# Minibinder edits against a rubredoxin-like domain

The target was Rubrerythrin rubredoxin-like domain-containing protein.

Target sequence: MKQFFKSESGEIHFGDLAEPGFLAAKIENIDSILENLGAKKLWRCTVCNDLHIGEKPPKICPTCFAEEAYVEINKKEFLEMVK

Starting binder sequence: SESLIDFIKENLPPEEVARFIERFRRLIRRASPEERERLREAGAPEAMREMAEAVRRAVENGDNEEAIRIMERFVDFLERIIRRS

Predicted structure:
Amino acid sequence: MKQFFKSESGEIHFGDLAEPGFLAAKIENIDSILENLGAKKLWRCTVCNDLHIGEKPPKICPTCFAEEAYVEINKKEFLEMVK
Amino acid sequence: SESLIDFIKENLPPEEVARFIERFRRLIRRASPEERERLREAGAPEAMREMAEAVRRAVENGDNEEAIRIMERFVDFLERIIRRS
Repeated sequence: MKQFFKSESGEIHFGDLAEPGFLAAKIENIDSILENLGAKKLWRCTVCNDLHIGEKPPKICPTCFAEEAYVEINKKEFLEMVK
Repeated sequence: SESLIDFIKENLPPEEVARFIERFRRLIRRASPEERERLREAGAPEAMREMAEAVRRAVENGDNEEAIRIMERFVDFLERIIRRS
């Protein structure tokens, strides 16, 4: 079951599992986060569809274990995928 | 979406896709941190990427039996690494 995770540095991951240093989190206003990305980008795993918000994507997907599997996506695609 | 998961759901028999997904999830979700390290050291992350590419090519070439065989070999590989704990 997919859920949100956050790191201390403000990265956000949406998936079954997350990297070490991420803790399960409740995200109450994802739209506000997407409007205030700063240097962060939106990423999707091309194997399992897990999502990530950060300056860089995970090198290895924590859920499906694929190496260098993420592509940058836009806000519309991100919102469609989290539903 | 162009993910592997969406691609195989759209192109392969549902029962084969469900079997692959269930086997894969069971292995990865239950792997300890030590087992995940062994998978990484054995090249599983690169093998996953290679499996995804090979499955797409097999389906595009009309060879669904080969695609299924590729998926099965990959999960068998993961299982062998985990069981050698």

All structures and binding effects described here came from prediction rather than measurement.

## The helix 4 contact, helix 2 and the binder's N-terminus

Were the starting binder to take on I28M+P45G, the predicted result would be a loss of binding. Binder P45, in helix 4, had rested against target I60, F65 and E67 and shared a backbone hydrogen bond with E67. Glycine lost that bond and only grazed the target loop, while M28 in helix 2 made faint contact with target L17, T63 and F65. New hydrogen bonds from binder S1 to target R44 and binder R49 to the target E67 backbone apparently did not compensate. The starting binder remained the working design.

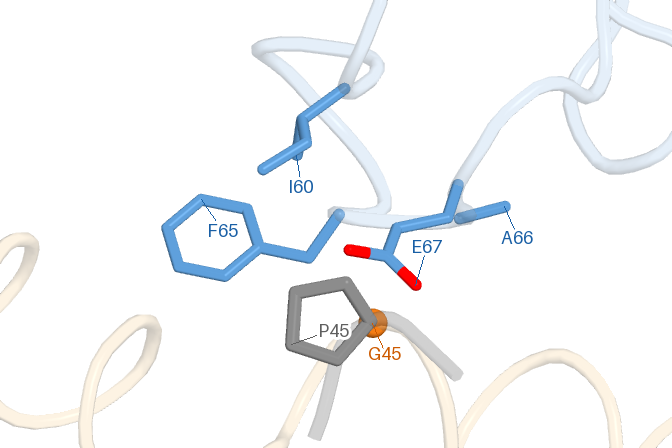
P45G beside target I60, F65, A66 and E67, with the old side chain in gray, the new residue in orange and target residues in blue. Here and below, any dashes link polar atoms that lie close in one sampled model; the text counts only contacts that most of the models share.

Carrying L4E+F24Y, the binder was predicted to bind far worse than the working design, and it could not be placed reliably on the target. Binder L4 had made a backbone hydrogen bond with target T46 and leaned on V47, while binder F24 lay against target C64. Adding a charge and a hydroxyl to these largely nonpolar contacts may have been costly, though neither edit was tested alone.

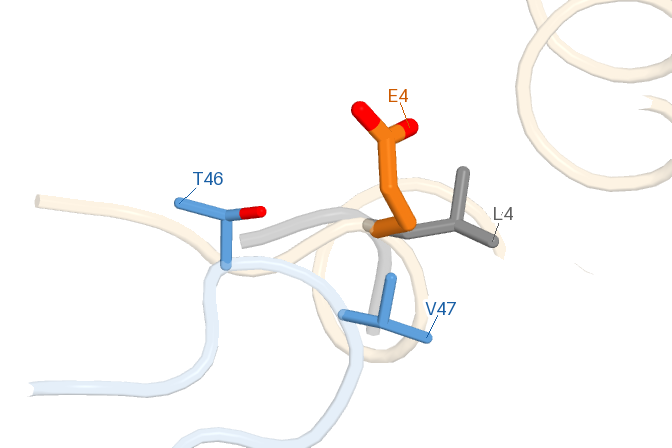
L4E beside target T46 and V47.

For S1I, the computed binding outlook was strongly negative. Binder S1 had only brushed target R44, yet isoleucine left the complex without a dependable arrangement. A small polar residue may suit this end of the chain, but so slight a contact did not explain so large a loss.

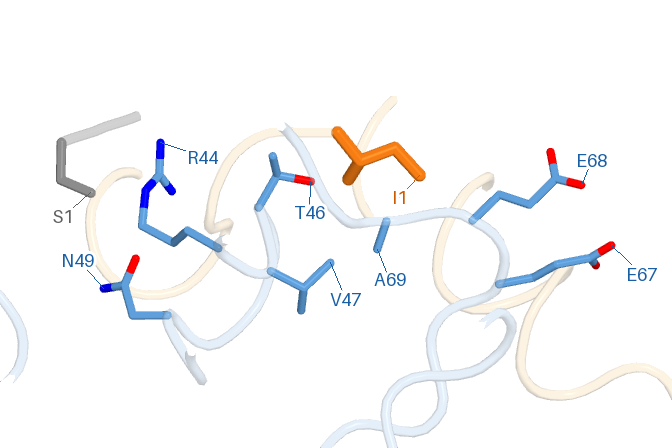
S1I laid onto the earlier design's pose, near target R44, T46, V47 and N49.

E46R came out a predicted winner for binding the target. Binder E46 had held a negative charge close to target E67, and arginine formed a salt bridge with that same glutamate. Turning repulsion into attraction was the likely source of the gain. E46R entered the working design.

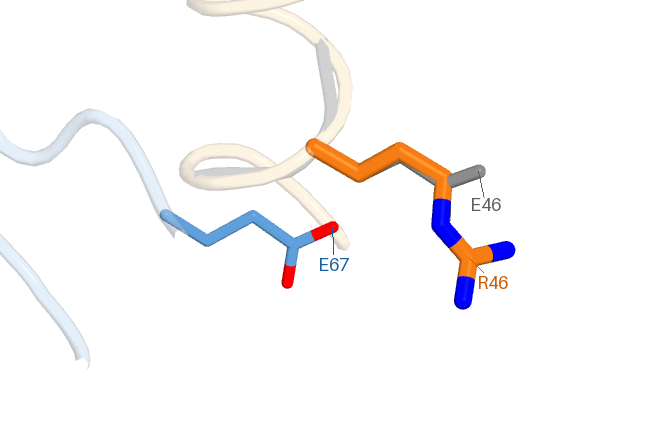
E46R beside target E67.

## The binder helices around the target's F65 loop

The I28M+L78M design was predicted to gain affinity for the target. Binder I28 had scarcely reached target T63, whereas the longer, more flexible methionine settled against target F65. Position 78, in binder helix 5, had no persistent target contact with either side chain. Methionine against an aromatic ring was a plausible explanation, although an effect of M78 on the binder's own fold could not be excluded. Both edits were carried forward.

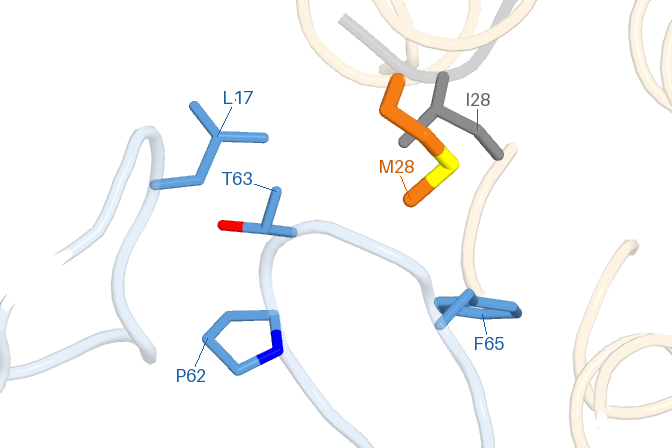
I28M among target L17, P62, T63 and F65.

Relative to the working design, D6L+R29K was expected to be severely detrimental to binding. Binder D6 had hydrogen-bonded to target N49, which the nonpolar leucine merely skimmed. Binder R29 had lightly touched target M1, D16 and L17, and lysine kept no lasting contact. Binder S3 also shifted its packing from target T46 to V47. The missing bond to N49 was the most evident candidate for the loss, but it was not isolated.

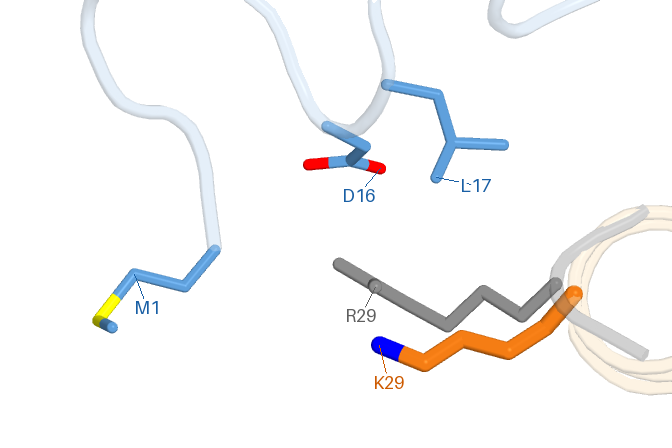
R29K near target M1, D16 and L17.

Had the working design taken on R29M+R40G, the modelled result would have been a large loss of binding. No trustworthy bound structure emerged. Binder R29 had been marginal at the interface, but R40 in helix 3 had lain across target I60 and F65. Arginine's long hydrocarbon stem can cover such nonpolar surfaces, so glycine may have removed useful packing while also loosening the helix.

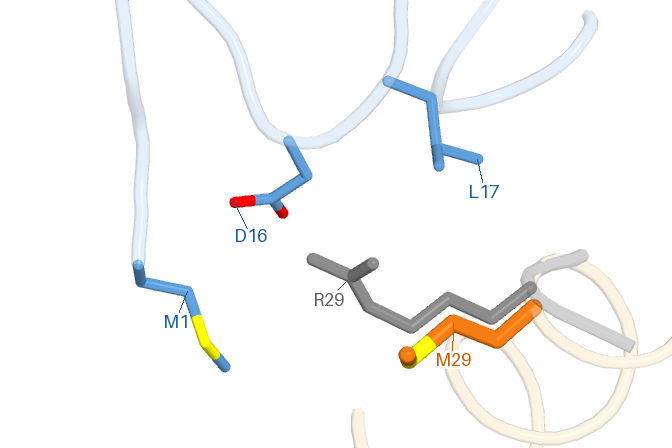
R29M laid onto the earlier design's pose, near target M1, D16 and L17.

With F24L+P45G, the binder was predicted to bind better than the working design. Binder L24 preserved the contact with target C64. G45 gave up proline's packing but kept the backbone hydrogen bond to target E67. Binder M28 also gained contact with target T63, and binder M48 with target V47. The E67 bond had vanished when P45G appeared in the first design, which suggested that glycine was acceptable where the surrounding sequence held that bond in place. Neither edit could be credited alone, and both joined the working design.

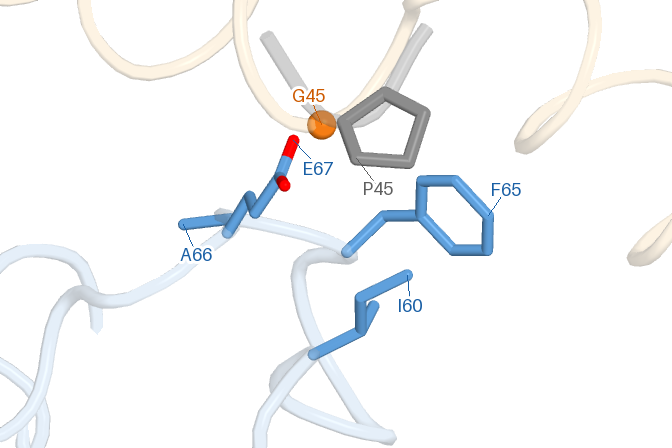
P45G beside target I60, F65, A66 and E67.

## The flanks of the target's P62–E68 stretch

The predicted binding outlook for E16D was neutral. Neither glutamate nor aspartate at this position in binder helix 2 made sustained contact with the target. The edit shortened the side chain and kept its charge, so it probably left the interface undisturbed. The working design retained E16.

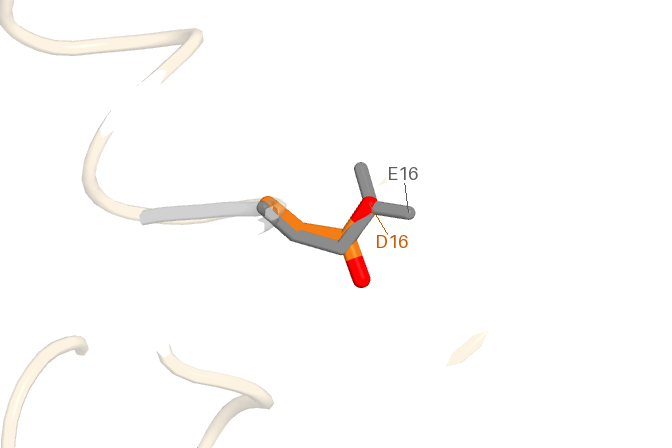
E16D on the binder, with no target residue close enough to be drawn.

R49E was a heavy loser for predicted binding. Binder R49, in helix 4, had hydrogen-bonded to the backbone of target E68, and with glutamate the binder found no convincing placement. A carboxylate cannot donate a hydrogen bond as arginine does, and it would bring negative charge toward target E67 and E68. Together with E46R, this suggested that acidic side chains were poorly suited to this part of helix 4.

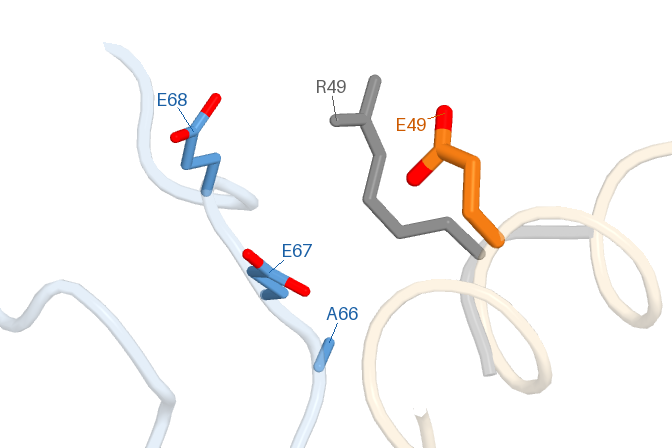
R49E laid onto the earlier design's pose, beside target A66, E67 and E68.

The M78G design was computed to lose much of its affinity. Binder M78 by then made a glancing contact with target F65, which glycine lacked. That difference seemed too small to account for the result. More likely, removing a large hydrophobic side chain and making helix 5 more flexible weakened the fold supporting the interface.

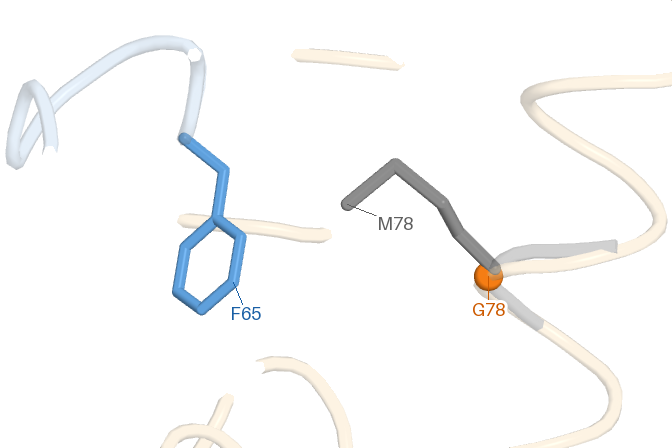
M78G near target F65.

Against the working design, R36I+G45H was predicted to be highly detrimental to binding, and its bound geometry was uncertain. Binder R36 had hydrogen-bonded to the backbone of target P62 while resting on F65, and isoleucine has no side-chain donor for such a bond. Histidine at binder position 45 might also have crowded the backbone pairing with target E67, which the more compact proline and glycine could both support. Either edit could have been responsible.

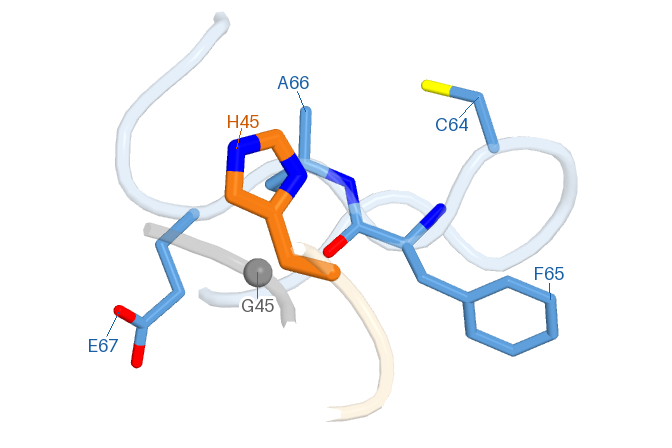
G45H beside target C64, F65, A66 and E67.

## The binder's N-terminal segment along target R44–N49

Were S3I+R56T added to the binder, the expected result would be a steep loss of binding. The design yielded no credible complex. Binder S3 had nestled against target T46 and hydrogen-bonded to N49, whereas binder R56 had only just reached T46. Replacing a small hydroxyl-bearing residue with a bulky nonpolar one at position 3 looked the likelier cause, though R56T may have contributed.

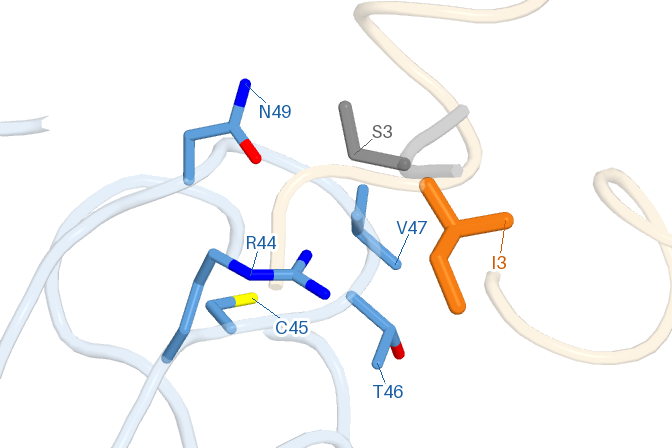
S3I laid onto the earlier design's pose, beside target R44, T46, V47 and N49.

Bearing S1Y+R36I, the binder was modelled as binding far worse than the working design, with no well-defined position on the target. By this stage binder S1 hydrogen-bonded to target R44 through both backbone and side chain, an arrangement that a large aromatic ring could disturb. R36I again removed the binder side chain that had engaged target P62 and F65. Both designs containing R36I fared badly, but so had a lone substitution at S1, leaving the cause unresolved.

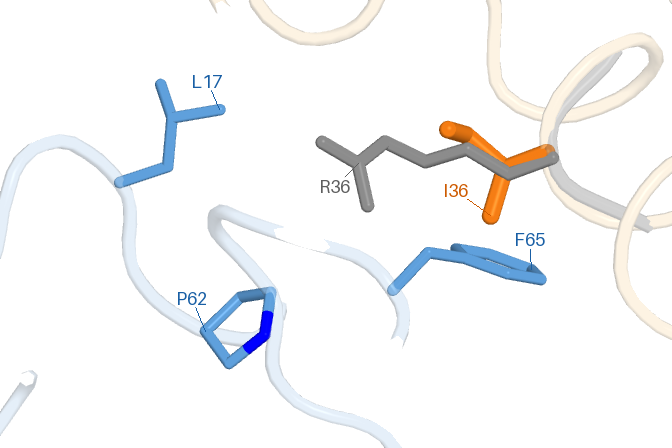
R36I laid onto the earlier design's pose, near target L17, P62 and F65.

For I5L+R29W, the modelled binding outlook was sharply negative. Binder L5 kept isoleucine's backbone hydrogen bond to target V47 and its contact with C48, and binder W29 reached target A18. Binder S3 gained packing against target V47, and binder L4 a backbone bond to it. However, binder S1 lost its backbone bond to target R44, and binder L24 and M28 lost their packing against target C64 and T63, respectively. The bulky tryptophan may have nudged helix 2 off that loop, although the altered branching at position 5 could also have mattered.

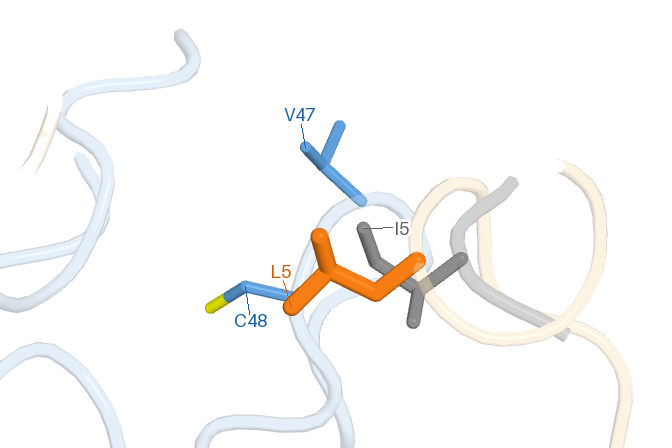
I5L beside target V47 and C48.

S3T+D6T ranked as a predicted loser for binding by a wide margin. Binder S3 and D6 had both hydrogen-bonded to target N49, and the edited binder had no reliable docking position. Threonine can form hydrogen bonds, but it adds a methyl group to serine and lacks aspartate's reach and charge. Polarity alone therefore seemed insufficient at one or both positions.

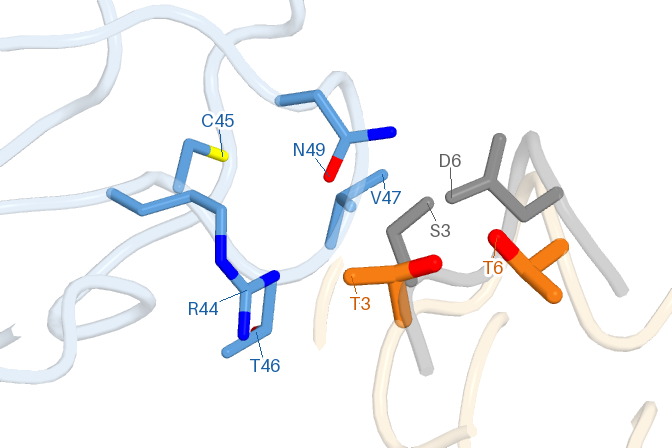
S3T+D6T beside target R44, C45, T46, V47 and N49.

The S1D+L39D design was expected to lose a great deal of affinity, and how it would sit on the target was unclear. Binder L39, in helix 3, had pressed against target F65, where aspartate would put a charge beside a nonpolar ring. Aspartate at binder position 1 could in principle pair with target R44, but any such benefit did not rescue the combination. Neither edit was kept.

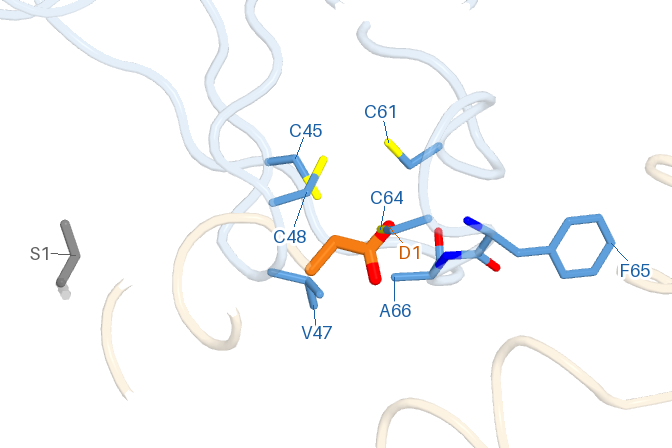
S1D laid onto the earlier design's pose, with target residues including C45, V47, C48, C64 and F65.

## The interface as a whole

The best design carried F24L+I28M+P45G+E46R+L78M. It was predicted to bind far better than the starting binder, and its interface was modelled with confidence.

Final binder sequence: SESLIDFIKENLPPEEVARFIERLRRLMRRASPEERERLREAGAGRAMREMAEAVRRAVENGDNEEAIRIMERFVDFMERIIRRS

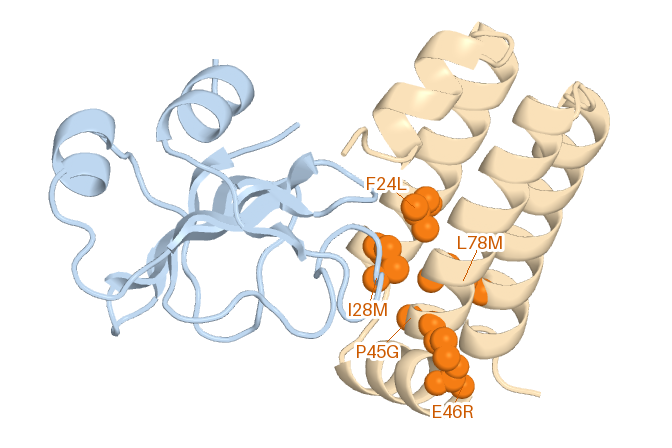
The final complex, with the target in pale blue, the binder in pale orange and side chains that differ from the start as orange spheres.

Along target R44–N49, the predictions favored backbone pairing flanked by small polar side chains. Binder L4 and I5 bonded to the backbones of target T46 and V47 while covering V47 and C48. Binder S1 engaged target R44, and binder S3 and D6 engaged target N49. Every design that altered this segment fared far worse, even with conservative edits, although only S1I was tested alone.

Around target F65, the predictions favored a hydrophobic enclosure formed by binder M28, L39, A44 and the long side chains of R36 and R40, with R36 also bonding to the target P62 backbone. Binder L24 and M48 covered neighboring target C64. Binder position 45 was best served by a compact residue that maintained the backbone bond to target E67.

Near the target's acidic residues, the predictions favored arginine over glutamate at binder positions 46 and 49. In the final model, binder R49 bonded to the target E68 backbone and binder R25 formed a salt bridge with target D16. The earlier bridge from binder R46 to target E67 was not among its main contacts, so relief of repulsion may have been the more durable benefit.

The predictions argued against acidic side chains near target E67 and E68, bulky residues at binder position 1, and glycine at binder position 78. Less directly, paired edits warned against adding charge to nonpolar contacts or shortening binder R36 and R40.